# Changing a Minibinder Against a Peronosporaceae SCP Domain-Containing Protein

Our target was an SCP domain-containing protein from Peronosporaceae.

Target sequence: MLQSTIAFLLALAAVSDASNFRQEGRDLGQMLPTAGNSAALLARVNQERSAHGLRALCSNNKLQAAAQRHAKDQSKSDYMSDTGTDNSTPKSRVTDAGYKWQTVAENIDAGNVNADAVVDWWMQNDSRDNVLGKYTMAGSAYVYNEEMYSKYYWVLVFATGSSEECDA

Starting minibinder: MEEKYLEILKELRELVKNLKFENRKEGAKLYIKARDVYRIIPEIPEEEAKELLKEFKEEMKKFKQ

This is the structural model for those sequences.
């Protein structure tokens, strides 16, 4: 109760000064290896799926390559969009990676320091639909770029492809 | 979460969903700010939450120019 007023005043100051929103926790994005953060993203999504009675998404290297390409592109230009700087789309990136898809979806995020924060946010917006969606495979990616405002870029590609296989 | 915040949070989610990334860097910054606001709103009194949403909307107009 008493801390609510303090939190409110700090929030007003932070909204007015956009540069201060990014402080503190964002500089810790290098605490986990890139592979560890990518694996943690898919693992946390599979925890949410299990909690909702859904089968886990298996990892697929072609989907991971598509996710990595887009995360890297966003990190180089510090943006958020499903459309790449080369006008690529989630479907075209998955196709370019050689995955023969029947369905494709993509979730993106920027600025969250760890996978739990990313998925917690996705579960609170329309991105939840993909997390709990009818897919069989996924590819996850994480890119850190200290030079950019967002610093932390996350991509999860969801897909179904009957001729495609899970990684070992 | 109490029902009194649901409409505020719903409005904020719609603003985030409909962000136009005409300046793609500014769009990412607004996304991050909106998410931070979203996390704070349940922690503050309703009238302050309404004021915070109002301030965020004003900040959005500033970045669209």
């Amino acid at each position: 109760m008493l801390q609510s007023t303090i939190a409110f005043l700090l929030a007003l100051a932070a909204v007015s000064d956009a540069s201060n929103f990014r402080q503190e926790g964002r500089d810790l994005g290098q605490m986990l290896p890139t592979a560890g953060n990518s694996a943690a993203l898919l693992a946390r999504v599979n925890q949410e799926r299990s909690a909702h009675g859904l089968r886990a998404l298996c990892s697929n290297n072609k989907l991971q390559a598509a996710a990595q390409r887009h995360a890297k592109d966003q990190s180089k230009s510090d943006y958020m969009s499903d459309t790449g700087t080369d006008n690529s789309t989630p479907k075209s990136r998955v196709t370019d990676a050689g995955y023969k898809w029947q369905t494709v979806a993509e979730n993106i995020d920027a600025g969250n320091v760890n996978a739990d924060a990313v998925v917690d946010w996705w579960m609170q917006n329309d991105s939840r639909d993909n997390v709990l969606g009818k897919y069989t495979m996924a590819g996850s990616a994480y890119v850190y770029n200290e030079e950019m405002y967002s610093k932390y870029y996350w991509v999860l590609v969801f897909a179904t492809g009957s001729s495609e296989e899970c990684d070992a | 979460m109490e029902e009194k915040y649901l409409e505020i949070l719903k409005e904020l989610r719609e603003l985030v969903k409909n962000l136009k990334f005409e300046n793609r860097k500014e769009g990412a910054k607004l996304y991050i700010k909106a998410r931070d606001v979203y996390r704070i709103i349940p922690e503050i009194p309703e009238e302050e939450a309404k004021e915070l949403l109002k301030e965020f909307k004003e900040e959005m107009k500033k970045f669209k120019q």

Every structure and outcome that follows was computed, and none was measured in an experiment.

## Round 1: K25R

Set against the starting design, our first baseline, K25R was predicted to be an equivalent binder. Lys25, on the binder's second helix, only grazed the target's Asp78, and arginine merely brushed Ser77, Asp78 and Tyr79 there. Binder Val16 gained a contact with target Trp121, but trading one long, positive side chain for another apparently mattered little. The baseline stayed.

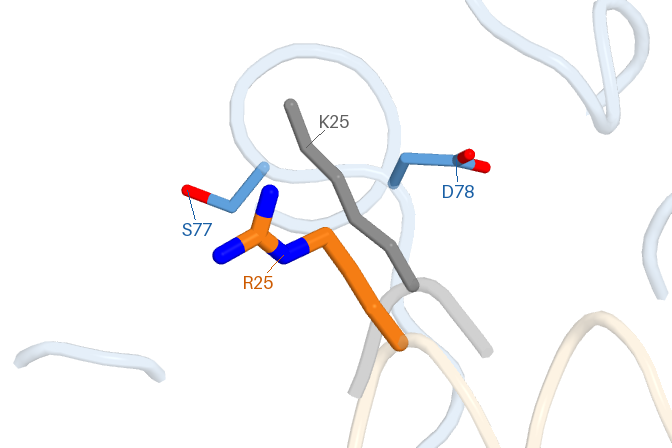
K25R near target Ser77 and Asp78, with the old side chain in gray, the new one in orange and target residues in blue. Throughout, dashed lines are the polar contacts of just the one model drawn; the description keeps to bonds found in a majority of the models.

## Round 2: R35E

With R35E, predicted binding deteriorated. Arg35, on the binder's second helix, had formed a salt bridge with the target's Asp109, hydrogen-bonded to its Ala110 backbone and rested against its Asn112 and Trp121. The variant could not be placed reliably, plausibly because an acid now faced an acid. Arg35 stayed.

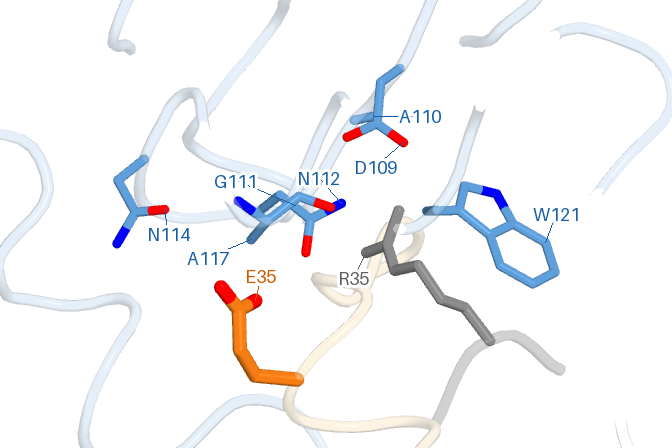
R35E laid onto the earlier pose, with target residues including Asp109, Ala110, Asn112 and Trp121.

## Round 3: K29R

K29R left the modelled interaction undisturbed. At this second-helix position, lysine and arginine both lay against the target's Tyr149, so either long side chain seemed to suit the ring. Elsewhere, binder Val16 met target Trp121 and binder Arg35 hydrogen-bonded to target Asn112, without evident benefit. The change was not kept.

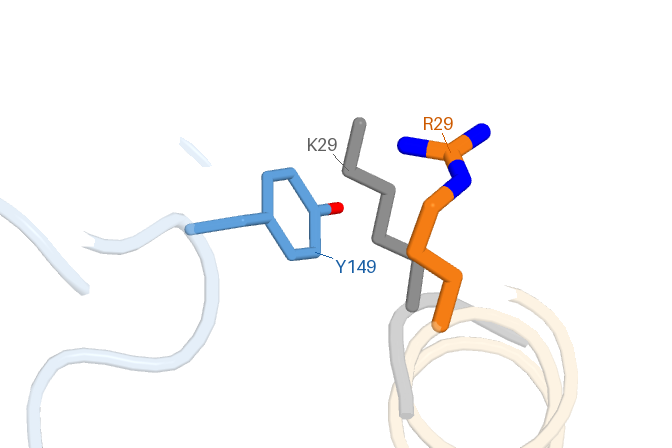
K29R beside target Tyr149.

## Round 4: R24L

For R24L, the computed strength of binding shrank. Arg24, early in the binder's second helix, had leaned on target Tyr79 and hydrogen-bonded to the backbone of target Thr83. A leucine side chain cannot make that bond, which may be why the variant found no dependable pose. Arg24 remained.

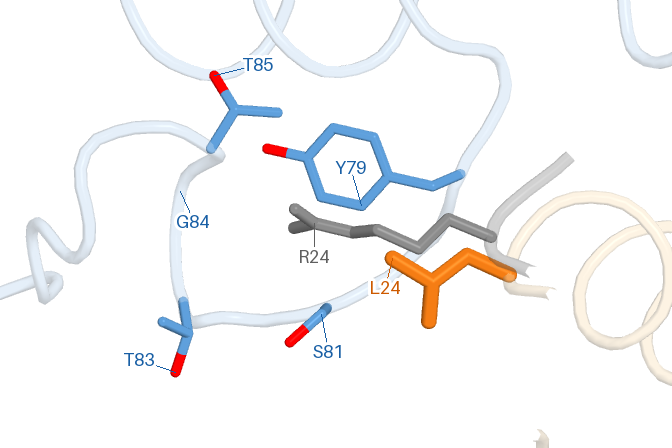
R24L with target Tyr79, Ser81, Thr83, Gly84 and Thr85.

## Round 5: E51F

E51F was expected to bind on par with the baseline. Glu51, on the binder's third helix, had touched the target's Phe8, and phenylalanine reached its Leu12 as well. Binder Lys29 gained a salt bridge to target Asp17 and binder Ile40 met target Ala7, while binder Tyr38 left target Gln124. The added hydrophobic contact brought no net gain, and the baseline stood.

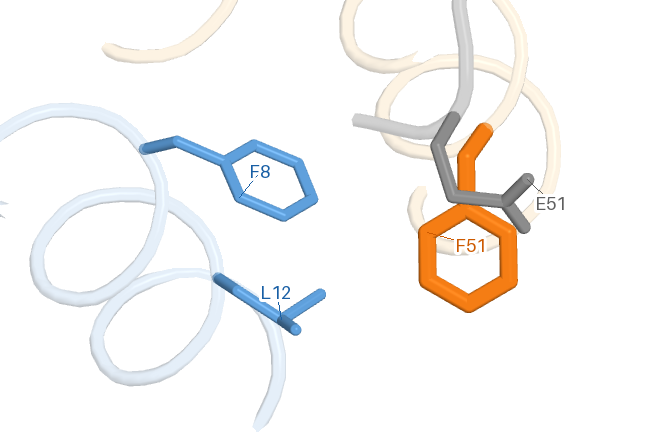
E51F beside target Phe8 and Leu12.

## Round 6: E48L

The predicted effect of E48L on binding was neutral. Glu48, also on the binder's third helix, had rested on target Phe8. You might think leucine a natural partner for that ring, but the binder shifted and the leucine held no lasting contact. The starting design was still our baseline.

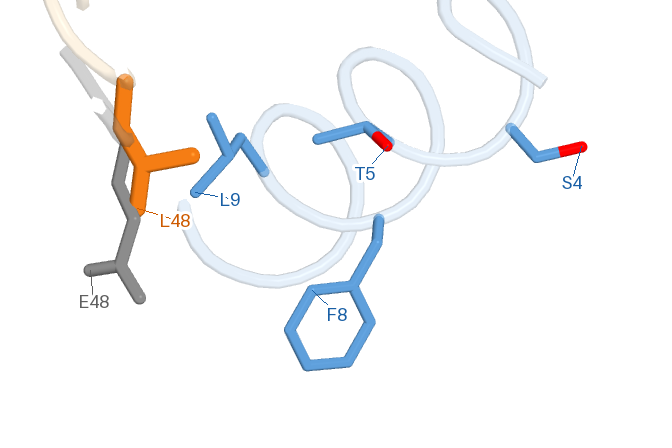
E48L with target Ser4, Thr5, Phe8 and Leu9.

## Round 7: R39Y

Set against the baseline, R39Y was a stronger binder in the prediction. Arg39, late in the binder's second helix, had hydrogen-bonded to target Asn112. Tyrosine instead lay against target Trp121, and binder Ala28 picked up target Asp78. Pairing aromatic rings may have been worth more than a hydrogen bond that competes with water. R39Y became the baseline.

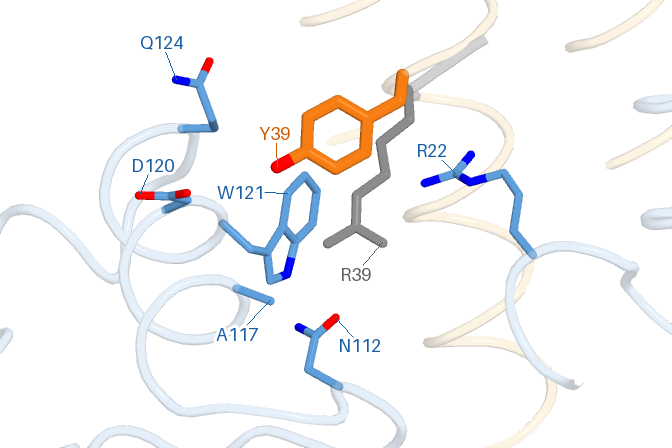
R39Y among target residues including Arg22, Asn112 and Trp121.

## Round 8: E48K/E59D

With E48K/E59D, predicted binding improved over the baseline. On the binder's third helix, Glu48 had touched target Phe8, while Glu59 had touched target Val15 and sat near the like charge of target Asp17. Neither replacement held a steady contact, and the binder moved.

Now its first helix brought Leu6 and Leu9 onto target Trp121. Binder Lys17 exchanged a salt bridge with target Asp126 for a backbone hydrogen bond with target Ser81. Binder Ala28 left target Asp78, and binder Tyr31 lost its hydrogen bond to target Asp109. Reduced repulsion or the new packing could have helped, but we cannot credit either change alone. Both were carried forward with R39Y.

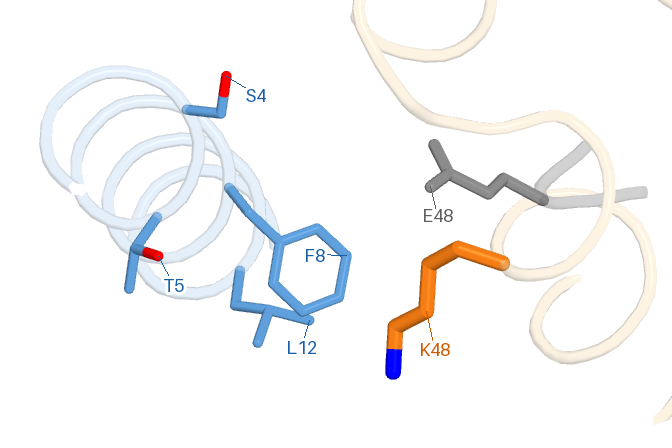
E48K with target Ser4, Thr5, Phe8 and Leu12.

## Round 9: V16E

V16E undermined the modelled interaction. Val16, on the binder's first helix, had sat against target Met80, whereas glutamate only skimmed target Trp121. The pose shifted, restoring the links to target Asp126, Asp78 and Asp109 but giving up the leucine packing on Trp121 and the bond to target Ser81. A charge probably fitted poorly on this hydrophobic patch, and valine stayed.

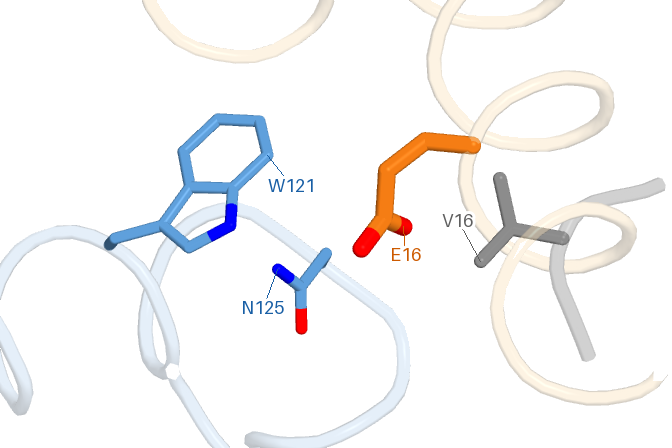
V16E near target Trp121 and Asn125, with the old binder laid onto the new pose.

## Round 10: I32V/K48R

For I32V/K48R, the computed strength of binding fell sharply. Ile32, in the middle of the binder's second helix, had nestled against target Ala110, Tyr149 and Ser150, while binder Lys48 had no consistent partner. No reliable pose emerged. The smaller valine may have underfilled that site, although the arginine could also have been responsible. Neither change was kept.

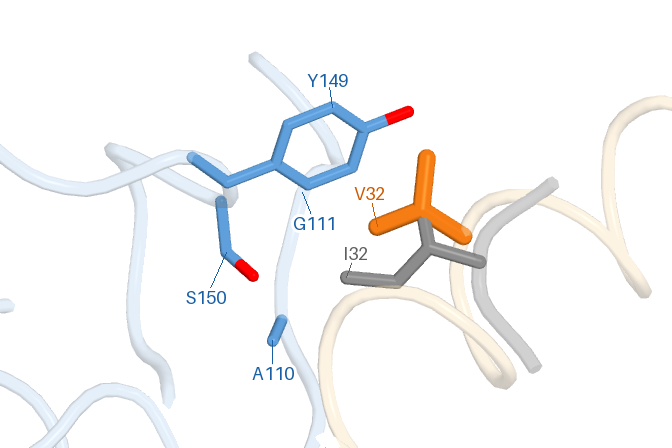
I32V with target Ala110, Gly111, Tyr149 and Ser150.

## Round 11: K25I

K25I was expected to bind far more weakly than the baseline. By now binder Lys25 rested against target Asp78, and with isoleucine the binder's placement became uncertain. Recall that arginine had been tolerated here in the starting design. Together, these results suggested that a flexible, positive side chain suited this acidic neighbor better than a branched hydrocarbon. Lys25 stayed.

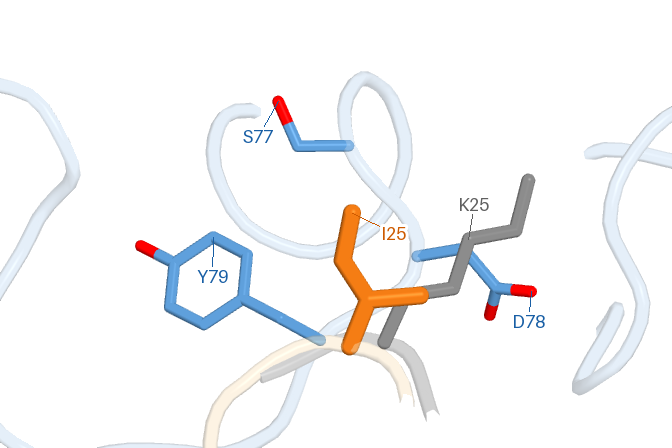
K25I beside target Ser77, Asp78 and Tyr79.

## Round 12: R24Y

The predicted effect of R24Y on binding was strongly unfavorable. Tyrosine kept neither of binder Arg24's partners, target Tyr79 and Thr83, and found no steady substitute. The shifted binder regained links to target Asp126, Asp109 and Gly111, but lost its leucine packing on target Trp121 and its bond to target Ser81. Since leucine had also fallen short, arginine's reach and hydrogen bonding probably mattered here. The baseline stood.

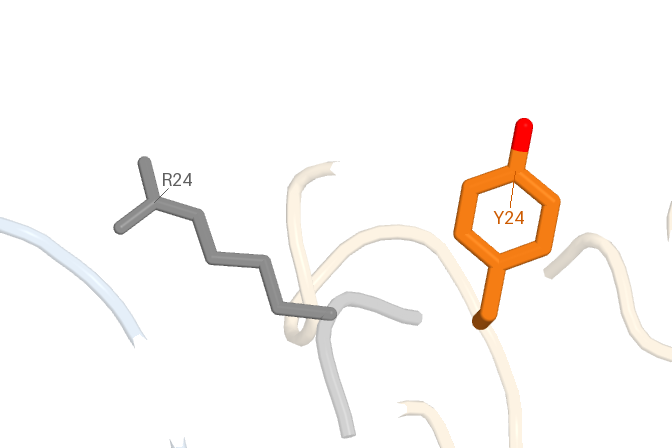
R24Y with the old binder laid onto the new pose and no target residue close enough to draw.

## Round 13: A28N

Compared with the baseline, A28N was predicted to be a stronger binder. Ala28, on the binder's second helix, had simply touched target Tyr79. Asparagine preserved that contact and hydrogen-bonded to target Ser150 and to both the backbone and side chain of target Asp78. Binder Lys17 also met target Ile108. The short amide, both donor and acceptor, seemed to satisfy polar groups that a methyl could not. A28N joined the baseline.

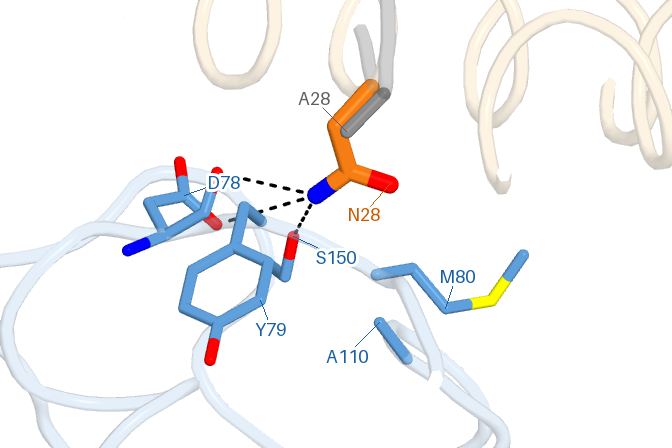
A28N among target Asp78, Tyr79, Met80, Ala110 and Ser150.

## Round 14: K62E

With K62E, predicted binding deteriorated severely. Lys62, near the end of the binder's third helix, had no regular contact with the target, yet the variant could not be positioned with confidence. The contacts did not explain the cost of this charge reversal, and it was dropped.

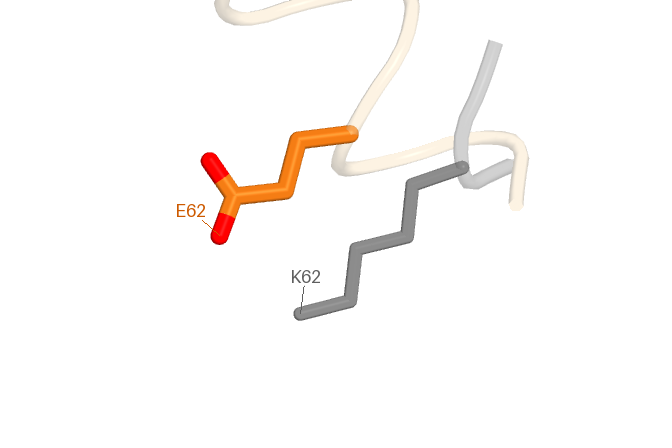
K62E, with no target residue near enough to show.

## Round 15: I44V

I44V greatly undermined the modelled interaction. Ile44, in the loop between the binder's second and third helices, had pressed against target Val15. Valine is only one carbon smaller, but it yielded no trustworthy pose. That hydrophobic contact may have depended on isoleucine's shape, and Ile44 stayed.

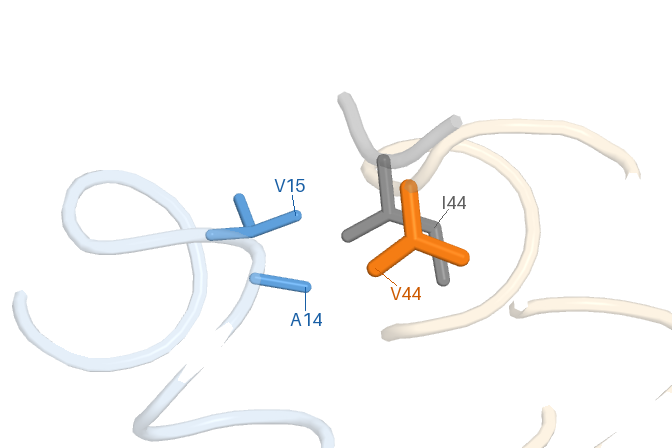
I44V beside target Ala14 and Val15.

## Round 16: I44A

For I44A, the computed strength of binding shrank. Alanine lost the loop's contact with target Val15, the pose moved, and binder Lys33 met target Ser19. Both smaller residues had now fallen behind isoleucine, but alanine cost less than valine, so lost bulk could not be the whole explanation. The baseline was unchanged.

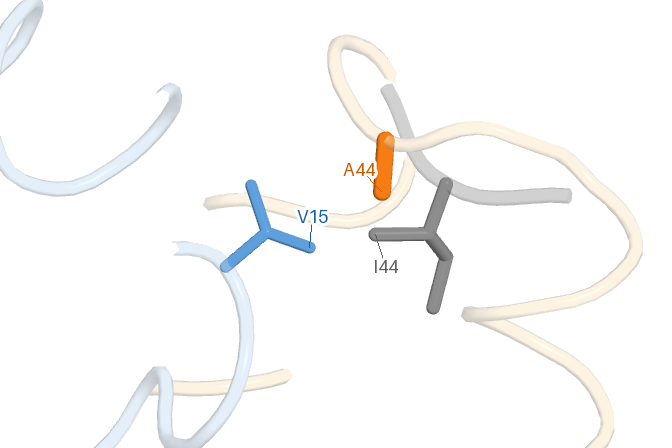
I44A beside target Val15.

## Round 17: Y5F

Y5F was expected to show far weaker binding than the baseline. Tyr5, on the binder's first helix, had no persistent target contact, yet removing its hydroxyl left the pose uncertain. The hydroxyl might have supported the binder's own fold, but the interface contacts offered no explanation. Tyr5 was retained.

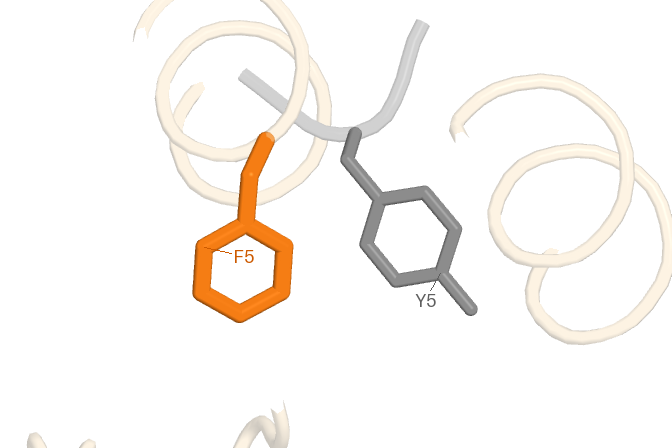
Y5F laid onto the earlier pose, with no target residue close enough to draw.

## What the predictions favored

The best design overall carried A28N/R39Y/E48K/E59D. It was predicted to bind far better than the start, with a confidently modelled interface.

Final sequence: MEEKYLEILKELRELVKNLKFENRKEGNKLYIKARDVYYIIPEIPEEKAKELLKEFKEDMKKFKQ

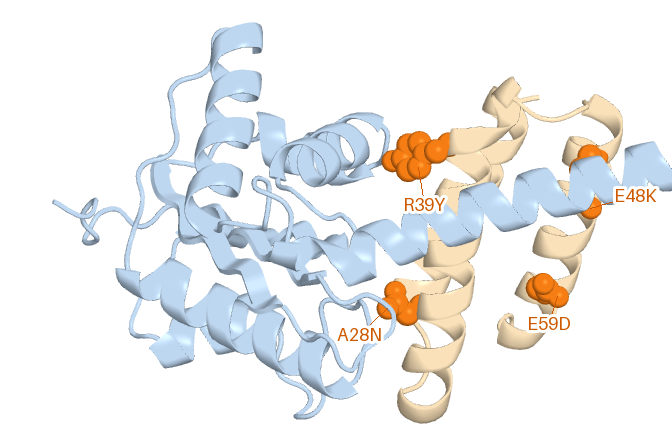
The final complex, with the target in pale blue, the binder in pale orange and the A28N/R39Y/E48K/E59D side chains as orange spheres.

So what did this target want? The predictions favored a second helix that matched polar groups closely. That meant binder Arg24 reaching the target's Thr83 backbone, a long positive residue at 25 beside target Asp78, binder Asn28 linking target Asp78 and Ser150, and binder Arg35 paired with target Asp109. Among these, binder Tyr31 and Ile32 covered target Met80, Ala110 and Tyr149. Tyrosine was preferred to arginine at 39, although its partner had moved from target Trp121 to target Arg22 by the end.

Around that helix, the favored pose used hydrophobic side chains: binder Leu6 and Leu9 on target Trp121, and binder Ile44 on target Val15. Binder Lys48 and Asp59 were favored as a pair, with the lysine eventually lying against target Leu12 and Val15.

The predictions argued against glutamate at binder positions 16, 35 and 62, leucine or tyrosine at 24, isoleucine at 25, smaller residues at 44, phenylalanine at 5, and the I32V/K48R combination. Positions 5 and 62 added a caution: even a residue with no steady target contact could be costly to change.